# Interface replacements in a minibinder against azurin

The target is azurin.

Target sequence: MHLQPSRKTLTHAATGVLLMLMSLSAMAACEVQISAPDGLSFDLKELSVERSCGTVKLTFTHTGKLAKNIMGHNWVLSKAADLTGIATDGQKAGLDNDYVKPGDTRVLAFTKIIGGGESTSINFSLEGLRESEYTYFCSFPGHWAIMKGLLKIN

Starting binder: QGFDFAALAAAEGMSGAEYLRYILRELKPEIDYLEDVKREFPDSPEAEPIEFQIENFKRVYKKAAEELKKQ

Backbone model:
């Protein structure tokens, strides 16, 4: 057997395995999870996604037991410079609007306010998000002073 | 505004007393933390919303403590 199919097969198999591993990594980076407890913190201070994802699925979980009017949390994405304006206008919008002003164009993506034991998911587009870093925060009154982190787009 | 602690406890599969004790245990350190942040950054744009949250947590804490005494 001098056709050496093993060399060409191994080369193509190694290339195929490498491409599959790279594809799995890209898909894994396109679905992200983050949580917050009955406390003023996210479990992660940073999230990373690949620009090639196009669309990101974010799953947010409240791991506590307190009701959303006591210790409610959401996940709000914006430019860092817009955080304070979004949050102060969100406070006026009230809990019934998830502490996000309806139609606020500075808000790039957001989840509803959830309470303990709840989970929620959103999909948002990276199209038009031209910066490499954005800020996420909880817009619940008082939480946004502390509960914030970075979304990095690689 | 008002809190139906018994209904909130039931939603979590807890007794009323268990849920009231849970509120006291979880809110106290958060109140203390926010008081520290307010003291360190009194002139920041975050100072007013931090004060608002302290007041809300203290109100919930006080009501939970009063209700627990009735248990």
């Amino acid at each position: 057997m001098h056709l050496q199919p093993s060399r060409k097969t191994l080369t193509h198999a190694a290339t195929g395995v490498l491409l599959m591993l790279m594809s799995l990594s890209a898909m894994a980076a396109c679905e992200v999870q983050i949580s917050a407890p009955d406390g003023l913190s996210f479990d992660l201070k940073e999230l990373s996604v690949e620009r090639s994802c196009g669309t990101v699925k974010l799953t947010f979980t409240h791991t506590g037991k307190l009701a959303k009017n006591i210790m409610g949390h959401n996940w709000v994405l914006s430019k860092a410079a817009d955080l304070t304006g979004i949050a102060t206008d969100g406070q006026k919008a009230g809990l019934d609007n998830d502490y996000v002003k309806p139609g606020d164009t500075r808000v790039l993506a957001f989840t509803k306010i959830i309470g303990g034991g709840e989970s929620t998911s959103i999909n948002f587009s990276l199209e038009g998000l031209r910066e490499s870093e954005y800020t996420y925060f909880c817009s619940f009154p008082g939480h946004w002073a502390i509960m914030k982190g970075l979304l990095k787009i690689n | 505004q008002g809190f139906d602690f018994a209904a909130l406890a039931a939603a979590e599969g807890m007794s009323g007393a268990e849920y009231l004790r849970y509120i006291l245990r979880e809110l106290k350190p958060e109140i203390d933390y926010l008081e520290d942040v307010k003291r360190e950054f009194p002139d920041s744009p975050e100072a007013e919303p931090i004060e608002f949250q302290i007041e809300n947590f203290k109100r919930v804490y006080k009501k939970a403590a009063e209700e627990l005494k009735k248990q």

All structures and outcomes here are computed, and none has been checked by experiment.

## 1. Positions 12 and 30

The first design changes the binder from E to F at position 12 and E to V at position 30, and the calculation strongly disfavors it. In the starting binder, which remains the current lead, E12 rests against azurin K65, while E30 touches azurin G39 and hydrogen-bonds to the target's L40 backbone. Both new side chains are nonpolar, but the variant has no reliable pose to show what they do.

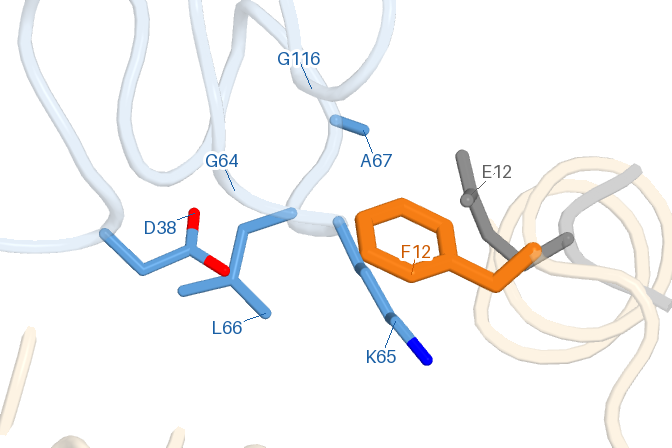
E to F at position 12, overlaid on the earlier pose, with the old side chain gray, the new one orange and azurin D38, G64, K65, L66, A67 and G116 blue. In every panel, a dashed line is a polar contact in that particular model; only those that persist from model to model count as bonds in the text.

## 2. Positions 22 and 57

Y to L at position 22 with F to V at position 57 is predicted to destabilize the complex greatly. L22 still meets azurin K65 and L66 but lacks the tyrosine's hydrogen bond to target D38. V57 loses the ring's contacts with azurin L40 and M71, and binder E30 takes over from Q53 in bonding to target H143. Either smaller side chain could be responsible.

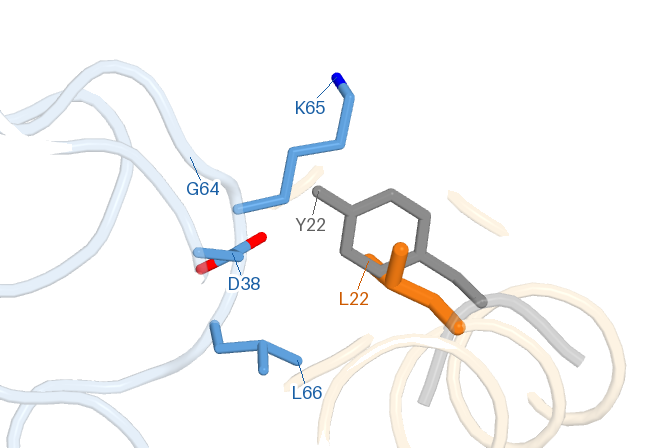
Y to L at position 22, beside azurin D38, G64, K65 and L66.

## 3. Positions 22 and 53

Combining Y to D at position 22 and Q to W at position 53 is computed to be highly unfavorable. No dependable pose emerges. The aspartate might repel azurin D38, while the tryptophan might crowd the target loop where binder Q53 hydrogen-bonds to azurin H143 and the P141 backbone.

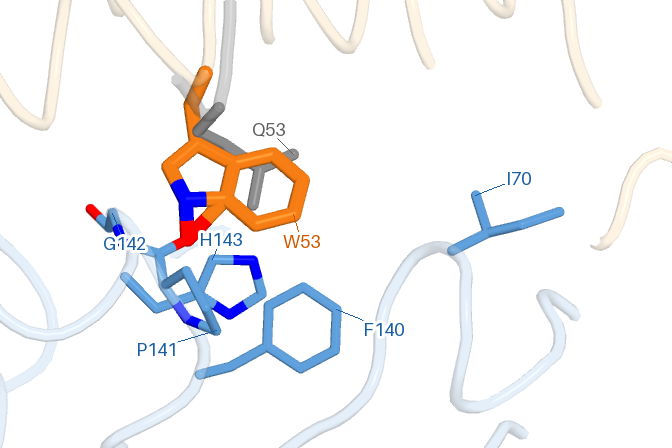
Q to W at position 53, with azurin I70 and F140 through H143.

## 4. Positions 12 and 26

With E to P at position 12 and E to Y at position 26, the design is heavily disfavored by the calculation. Y26 lies against azurin D38, which the glutamate only grazes, but P12 has no lasting contact. Binder L8 also leaves target A67, and binder Y19 loses its bond to the target's K65 backbone. Proline may distort the first helix, though its effect is not isolated.

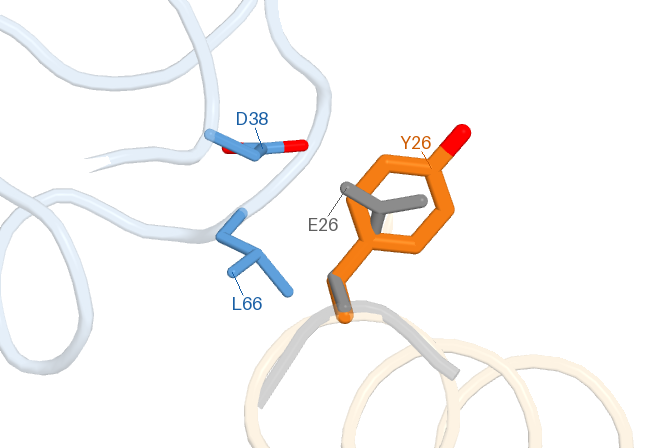
E to Y at position 26, near azurin D38 and L66.

## 5. Position 12

On its own, E to F at position 12 is predicted to destabilize the complex severely. The binder again cannot be placed with confidence. Losing an acidic partner for azurin K65 is a plausible contributor. This replacement could suffice to explain design 1, leaving the effect of V30 unknown.

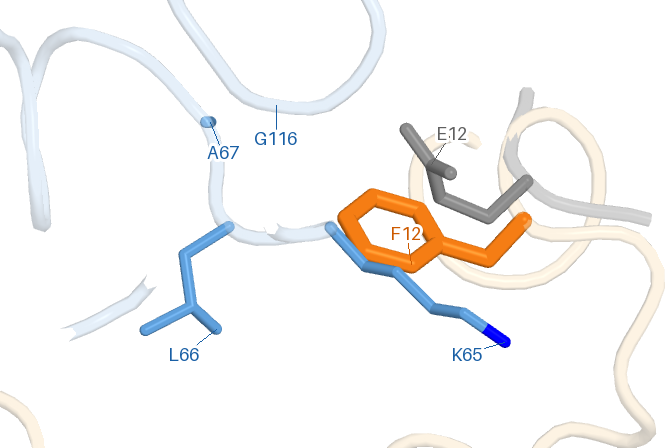
E to F at position 12, overlaid on the earlier pose beside azurin K65, L66, A67 and G116.

## 6. Position 33

Y to F at position 33 is computed to be about neutral, so the current lead stands. Either ring sits against azurin I146, suggesting that the hydroxyl adds little at this nonpolar contact.

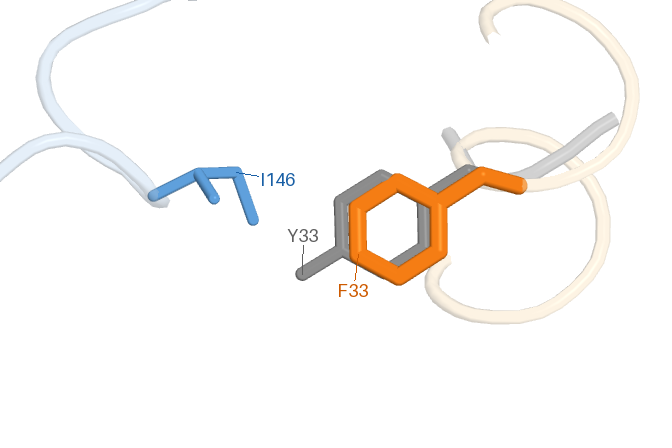
Y to F at position 33, next to azurin I146.

## 7. Position 12

The replacement of E to D at position 12 is disfavored by the calculation. Aspartate keeps both the charge and the contact with azurin K65. Its shorter reach may matter, but the contacts do not explain the loss.

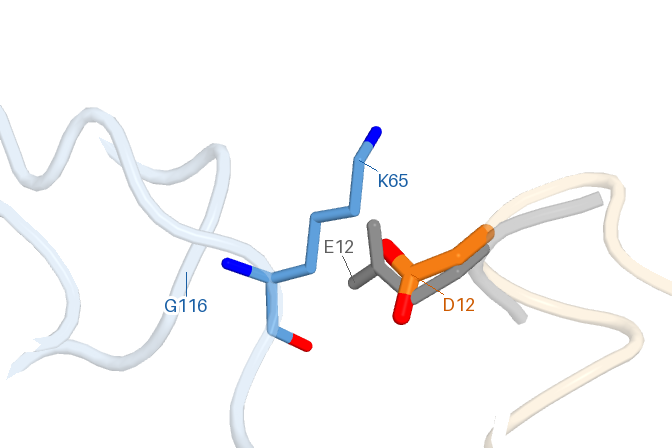
E to D at position 12, with azurin K65 and G116.

## 8. Positions 3 and 56

F to Y at position 3 together with N to R at position 56 is strongly favored by the calculation, and this design becomes the current lead. Y3, in the binder's opening loop, keeps the phenylalanine's contacts with azurin N69 and I70. In the third helix, N56 has no stable partner, whereas R56 hydrogen-bonds to the backbone of those same target residues and leans on azurin F140. Binder E26 also settles against target D38.

Arginine's length and hydrogen-bond donors suit exposed backbone carbonyls. That offers a plausible explanation, but neither replacement is tested alone, so the gain belongs to the pair.

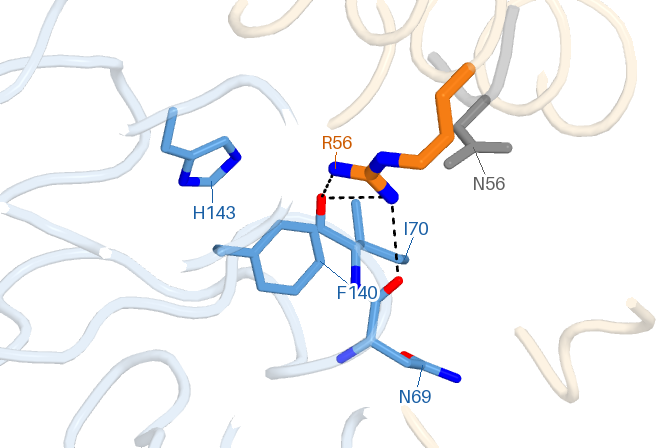
N to R at position 56, among azurin N69, I70, F140 and H143.

## 9. Positions 26 and 34

E to Q at position 26 and L to N at position 34 leave predicted stability essentially unchanged and are not kept. Q26 maintains the contact with azurin D38 without the like charge, while N34 only brushes target L40 and I146, where leucine packs. Both effects may be small, or they may cancel.

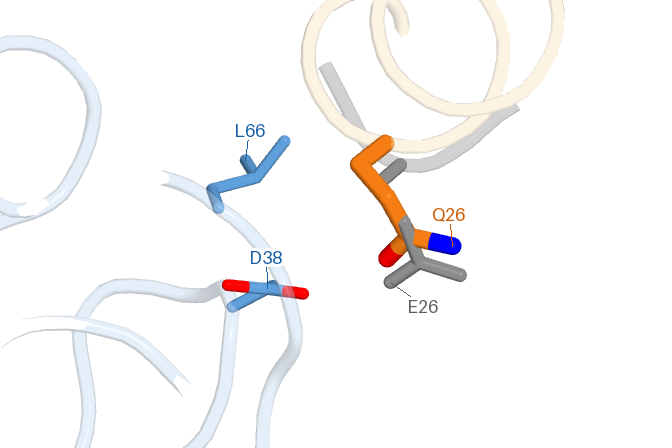
E to Q at position 26, beside azurin D38 and L66.

## 10. Positions 49 and 52

A design carrying P to Y at position 49 and F to I at position 52 is computed to be unfavorable. P49 touches azurin W144 and A145; the tyrosine keeps W144 and trades A145 for target T88 and Q91. I52 gives up the contact with azurin P141. Aromatic rings pack well against proline, so that loss may matter, although the replacements cannot be judged separately.

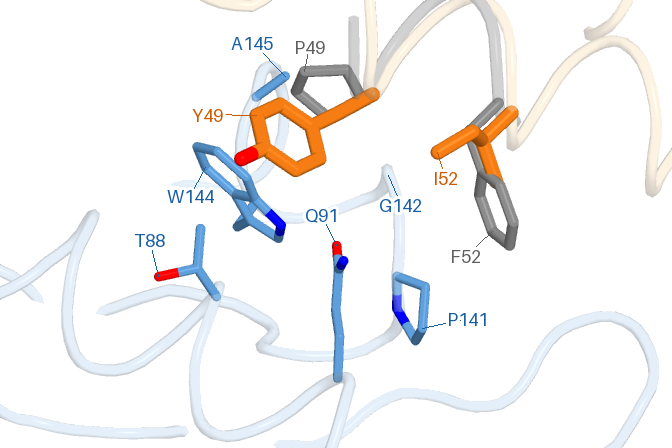
P to Y at position 49 and F to I at position 52, with azurin T88, Q91, P141, G142, W144 and A145.

## 11. Position 12

E to F at position 12, now made alongside Y3 and R56, is predicted to destabilize the complex. This time there is a pose, with the ring on azurin G116 as well as K65. Binder P45 and E46 gain contacts with target T84 and W144, respectively, but binder Y19 loses its backbone bond to azurin A67, as does R56 to azurin I70. The added packing apparently does not repay those losses.

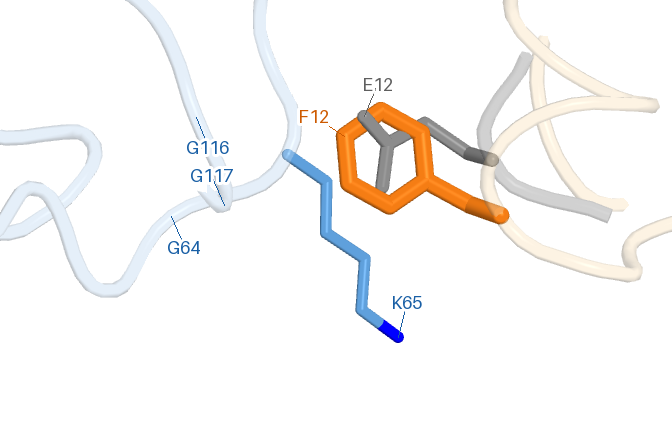
E to F at position 12, near azurin G64, K65, G116 and G117.

## 12. Positions 12 and 46

For E to R at position 12 with E to D at position 46, the calculation shows no real preference, and the current lead stays. R12 still lies along azurin K65 and adds hydrogen bonds to the target backbone at K65 and G116. D46 keeps the contact with azurin A145 but lacks the current lead's salt bridge to target K148. Gain and loss may balance, and a negative charge at position 12 seems dispensable.

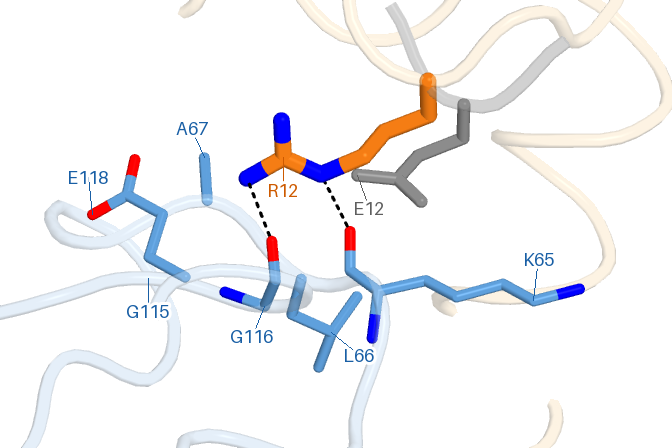
E to R at position 12, with azurin K65, L66, A67, G115, G116 and E118.

## 13. Positions 23 and 46

I to T at position 23 plus E to R at position 46 is computed to make little difference, and neither is carried forward. T23 rests on azurin L66, which isoleucine hardly reaches. R46 exchanges the salt bridge for a like charge near target K148, while adding packing and a backbone hydrogen bond at azurin W144. These new contacts may offset the repulsion.

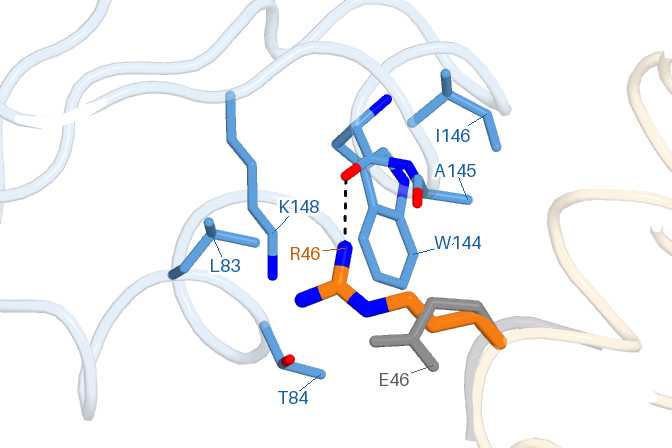
E to R at position 46, among azurin L83, T84, W144, A145, I146 and K148.

## 14. Position 23

The single replacement of I to K at position 23 is sharply disfavored by the calculation. No trustworthy pose results, and isoleucine's faint contact with azurin L66 does not explain so large an effect. A charge may be poorly tolerated beside this nonpolar surface, or may upset the binder's own packing.

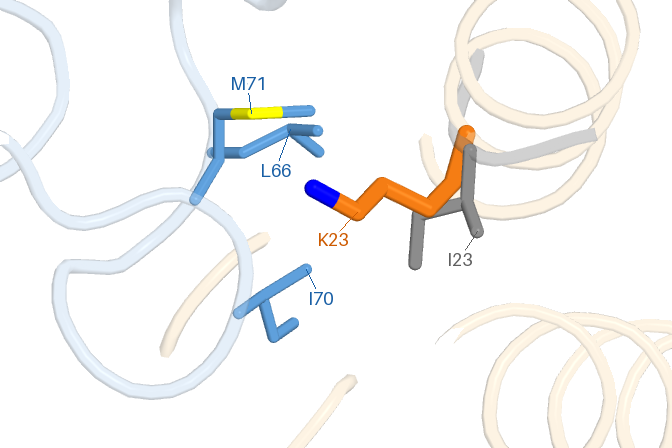
I to K at position 23, overlaid on the earlier pose near azurin L66, I70 and M71.

## 15. Position 46

E to I at position 46 is predicted neither to stabilize nor to destabilize the complex, and is not adopted. Isoleucine stays against azurin A145 without bridging to target K148. Together with D46 and R46, this suggests that the salt bridge contributes little.

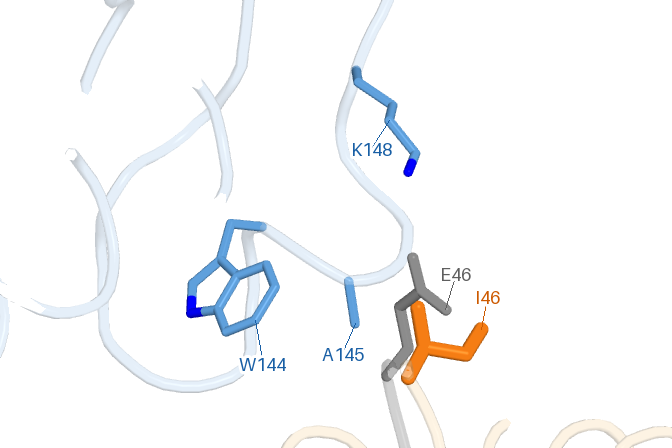
E to I at position 46, beside azurin W144, A145 and K148.

## 16. Position 30

Changing E to Y at position 30 is computed to be very unfavorable. The tyrosine meets azurin L40 and M71 and hydrogen-bonds to target H143, giving up the glutamate's hold on azurin G39 and the L40 backbone. Binder E26 and L34 lose contact with target D38 and L40, respectively, and binder Y19 loses its bond to azurin A67. The bulky ring seems to gain contacts at the expense of the rest of the second helix.

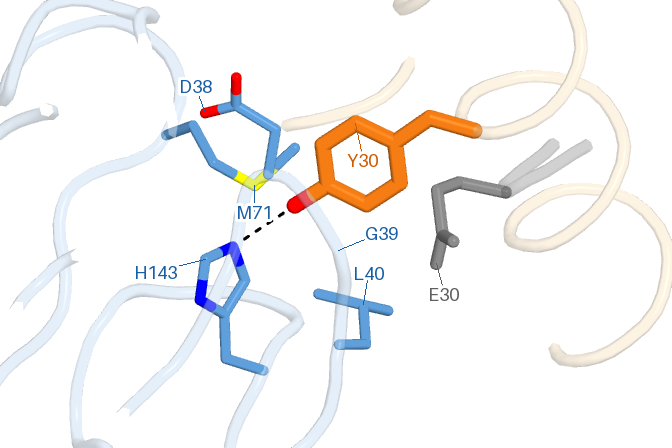
E to Y at position 30, with azurin D38, G39, L40, M71 and H143.

## 17. Position 53

Q to V at position 53 is predicted to stabilize the complex and joins Y3 and R56 in the current lead. Glutamine touches azurin G142 and H143, whereas valine touches only G142. Target I146 gains a contact from binder I50 and loses one from Y33. A compact nonpolar side chain may let the third helix sit better against this loop, though the contacts alone do not establish why.

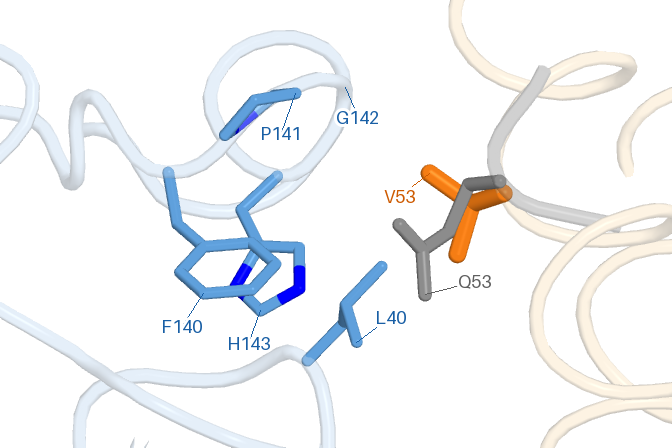
Q to V at position 53, near azurin L40 and F140 through H143.

## 18. Positions 19 and 22

Y to M at position 19 with Y to Q at position 22 is strongly disfavored by the calculation. M19 loses the tyrosine's backbone bonds to azurin K65 and A67 and its packing against target L66. Q22 retains azurin K65 but neither D38 nor L66. New contacts from binder I23, E26 and L27 apparently cannot substitute for the two tyrosines, whose separate contributions remain unresolved.

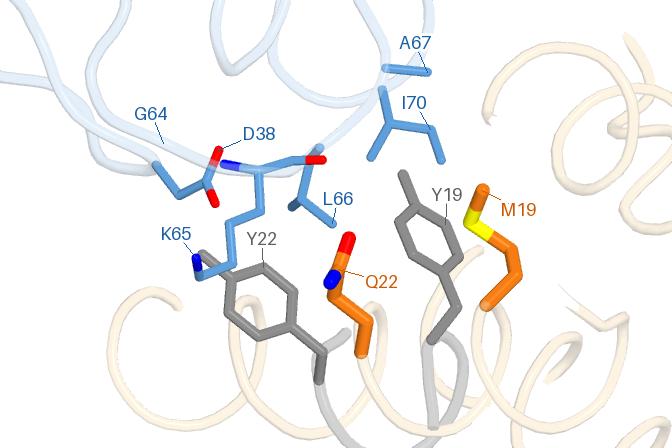
Y to Q at position 22 and Y to M at position 19, with azurin D38, G64 through A67 and I70.

## The resulting binder

The best design overall is design 17: QGYDFAALAAAEGMSGAEYLRYILRELKPEIDYLEDVKREFPDSPEAEPIEFVIERFKRVYKKAAEELKKQ

It carries F to Y at position 3, Q to V at position 53 and N to R at position 56. The calculation strongly favors it over the start, and its interface is predicted with confidence.

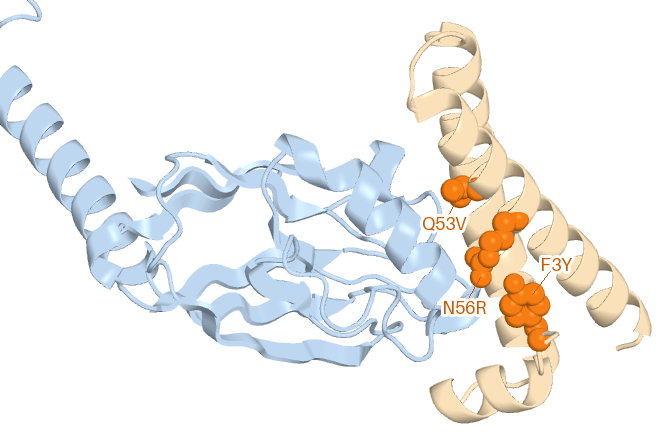
The whole final complex, with azurin pale blue, the binder pale orange and the side chains that differ from the start as orange spheres.

## What azurin wants from a binder

The predictions favor hydrogen bonds to azurin's exposed backbone, surrounded by close packing. On the binder's second helix, that means Y19 at target K65 and A67, E30 at target L40, and Y22 bonding to target D38. On the third, they favor a compact valine at 53 against azurin G142, and an arginine at 56 reaching azurin N69 and I70, tested together with Y3. They also favor keeping F52 on target P141 and F57 on target L40 and M71, although the evidence for binder positions 19, 22, 52 and 57 comes only from paired replacements.

Binder position 46 accepts acidic, basic or nonpolar side chains, position 33 accepts tyrosine or phenylalanine, and Q26 with N34 is tolerated. Position 12 is best served by a long polar side chain, either glutamate or, alongside D46, arginine.

The predictions argue against phenylalanine or aspartate at 12, lysine at 23 and tyrosine at 30, and cast suspicion on proline at 12 and tryptophan at 53. Here they favor preserving the hydrogen bonds to azurin's backbone over gaining contacts with a bulkier ring.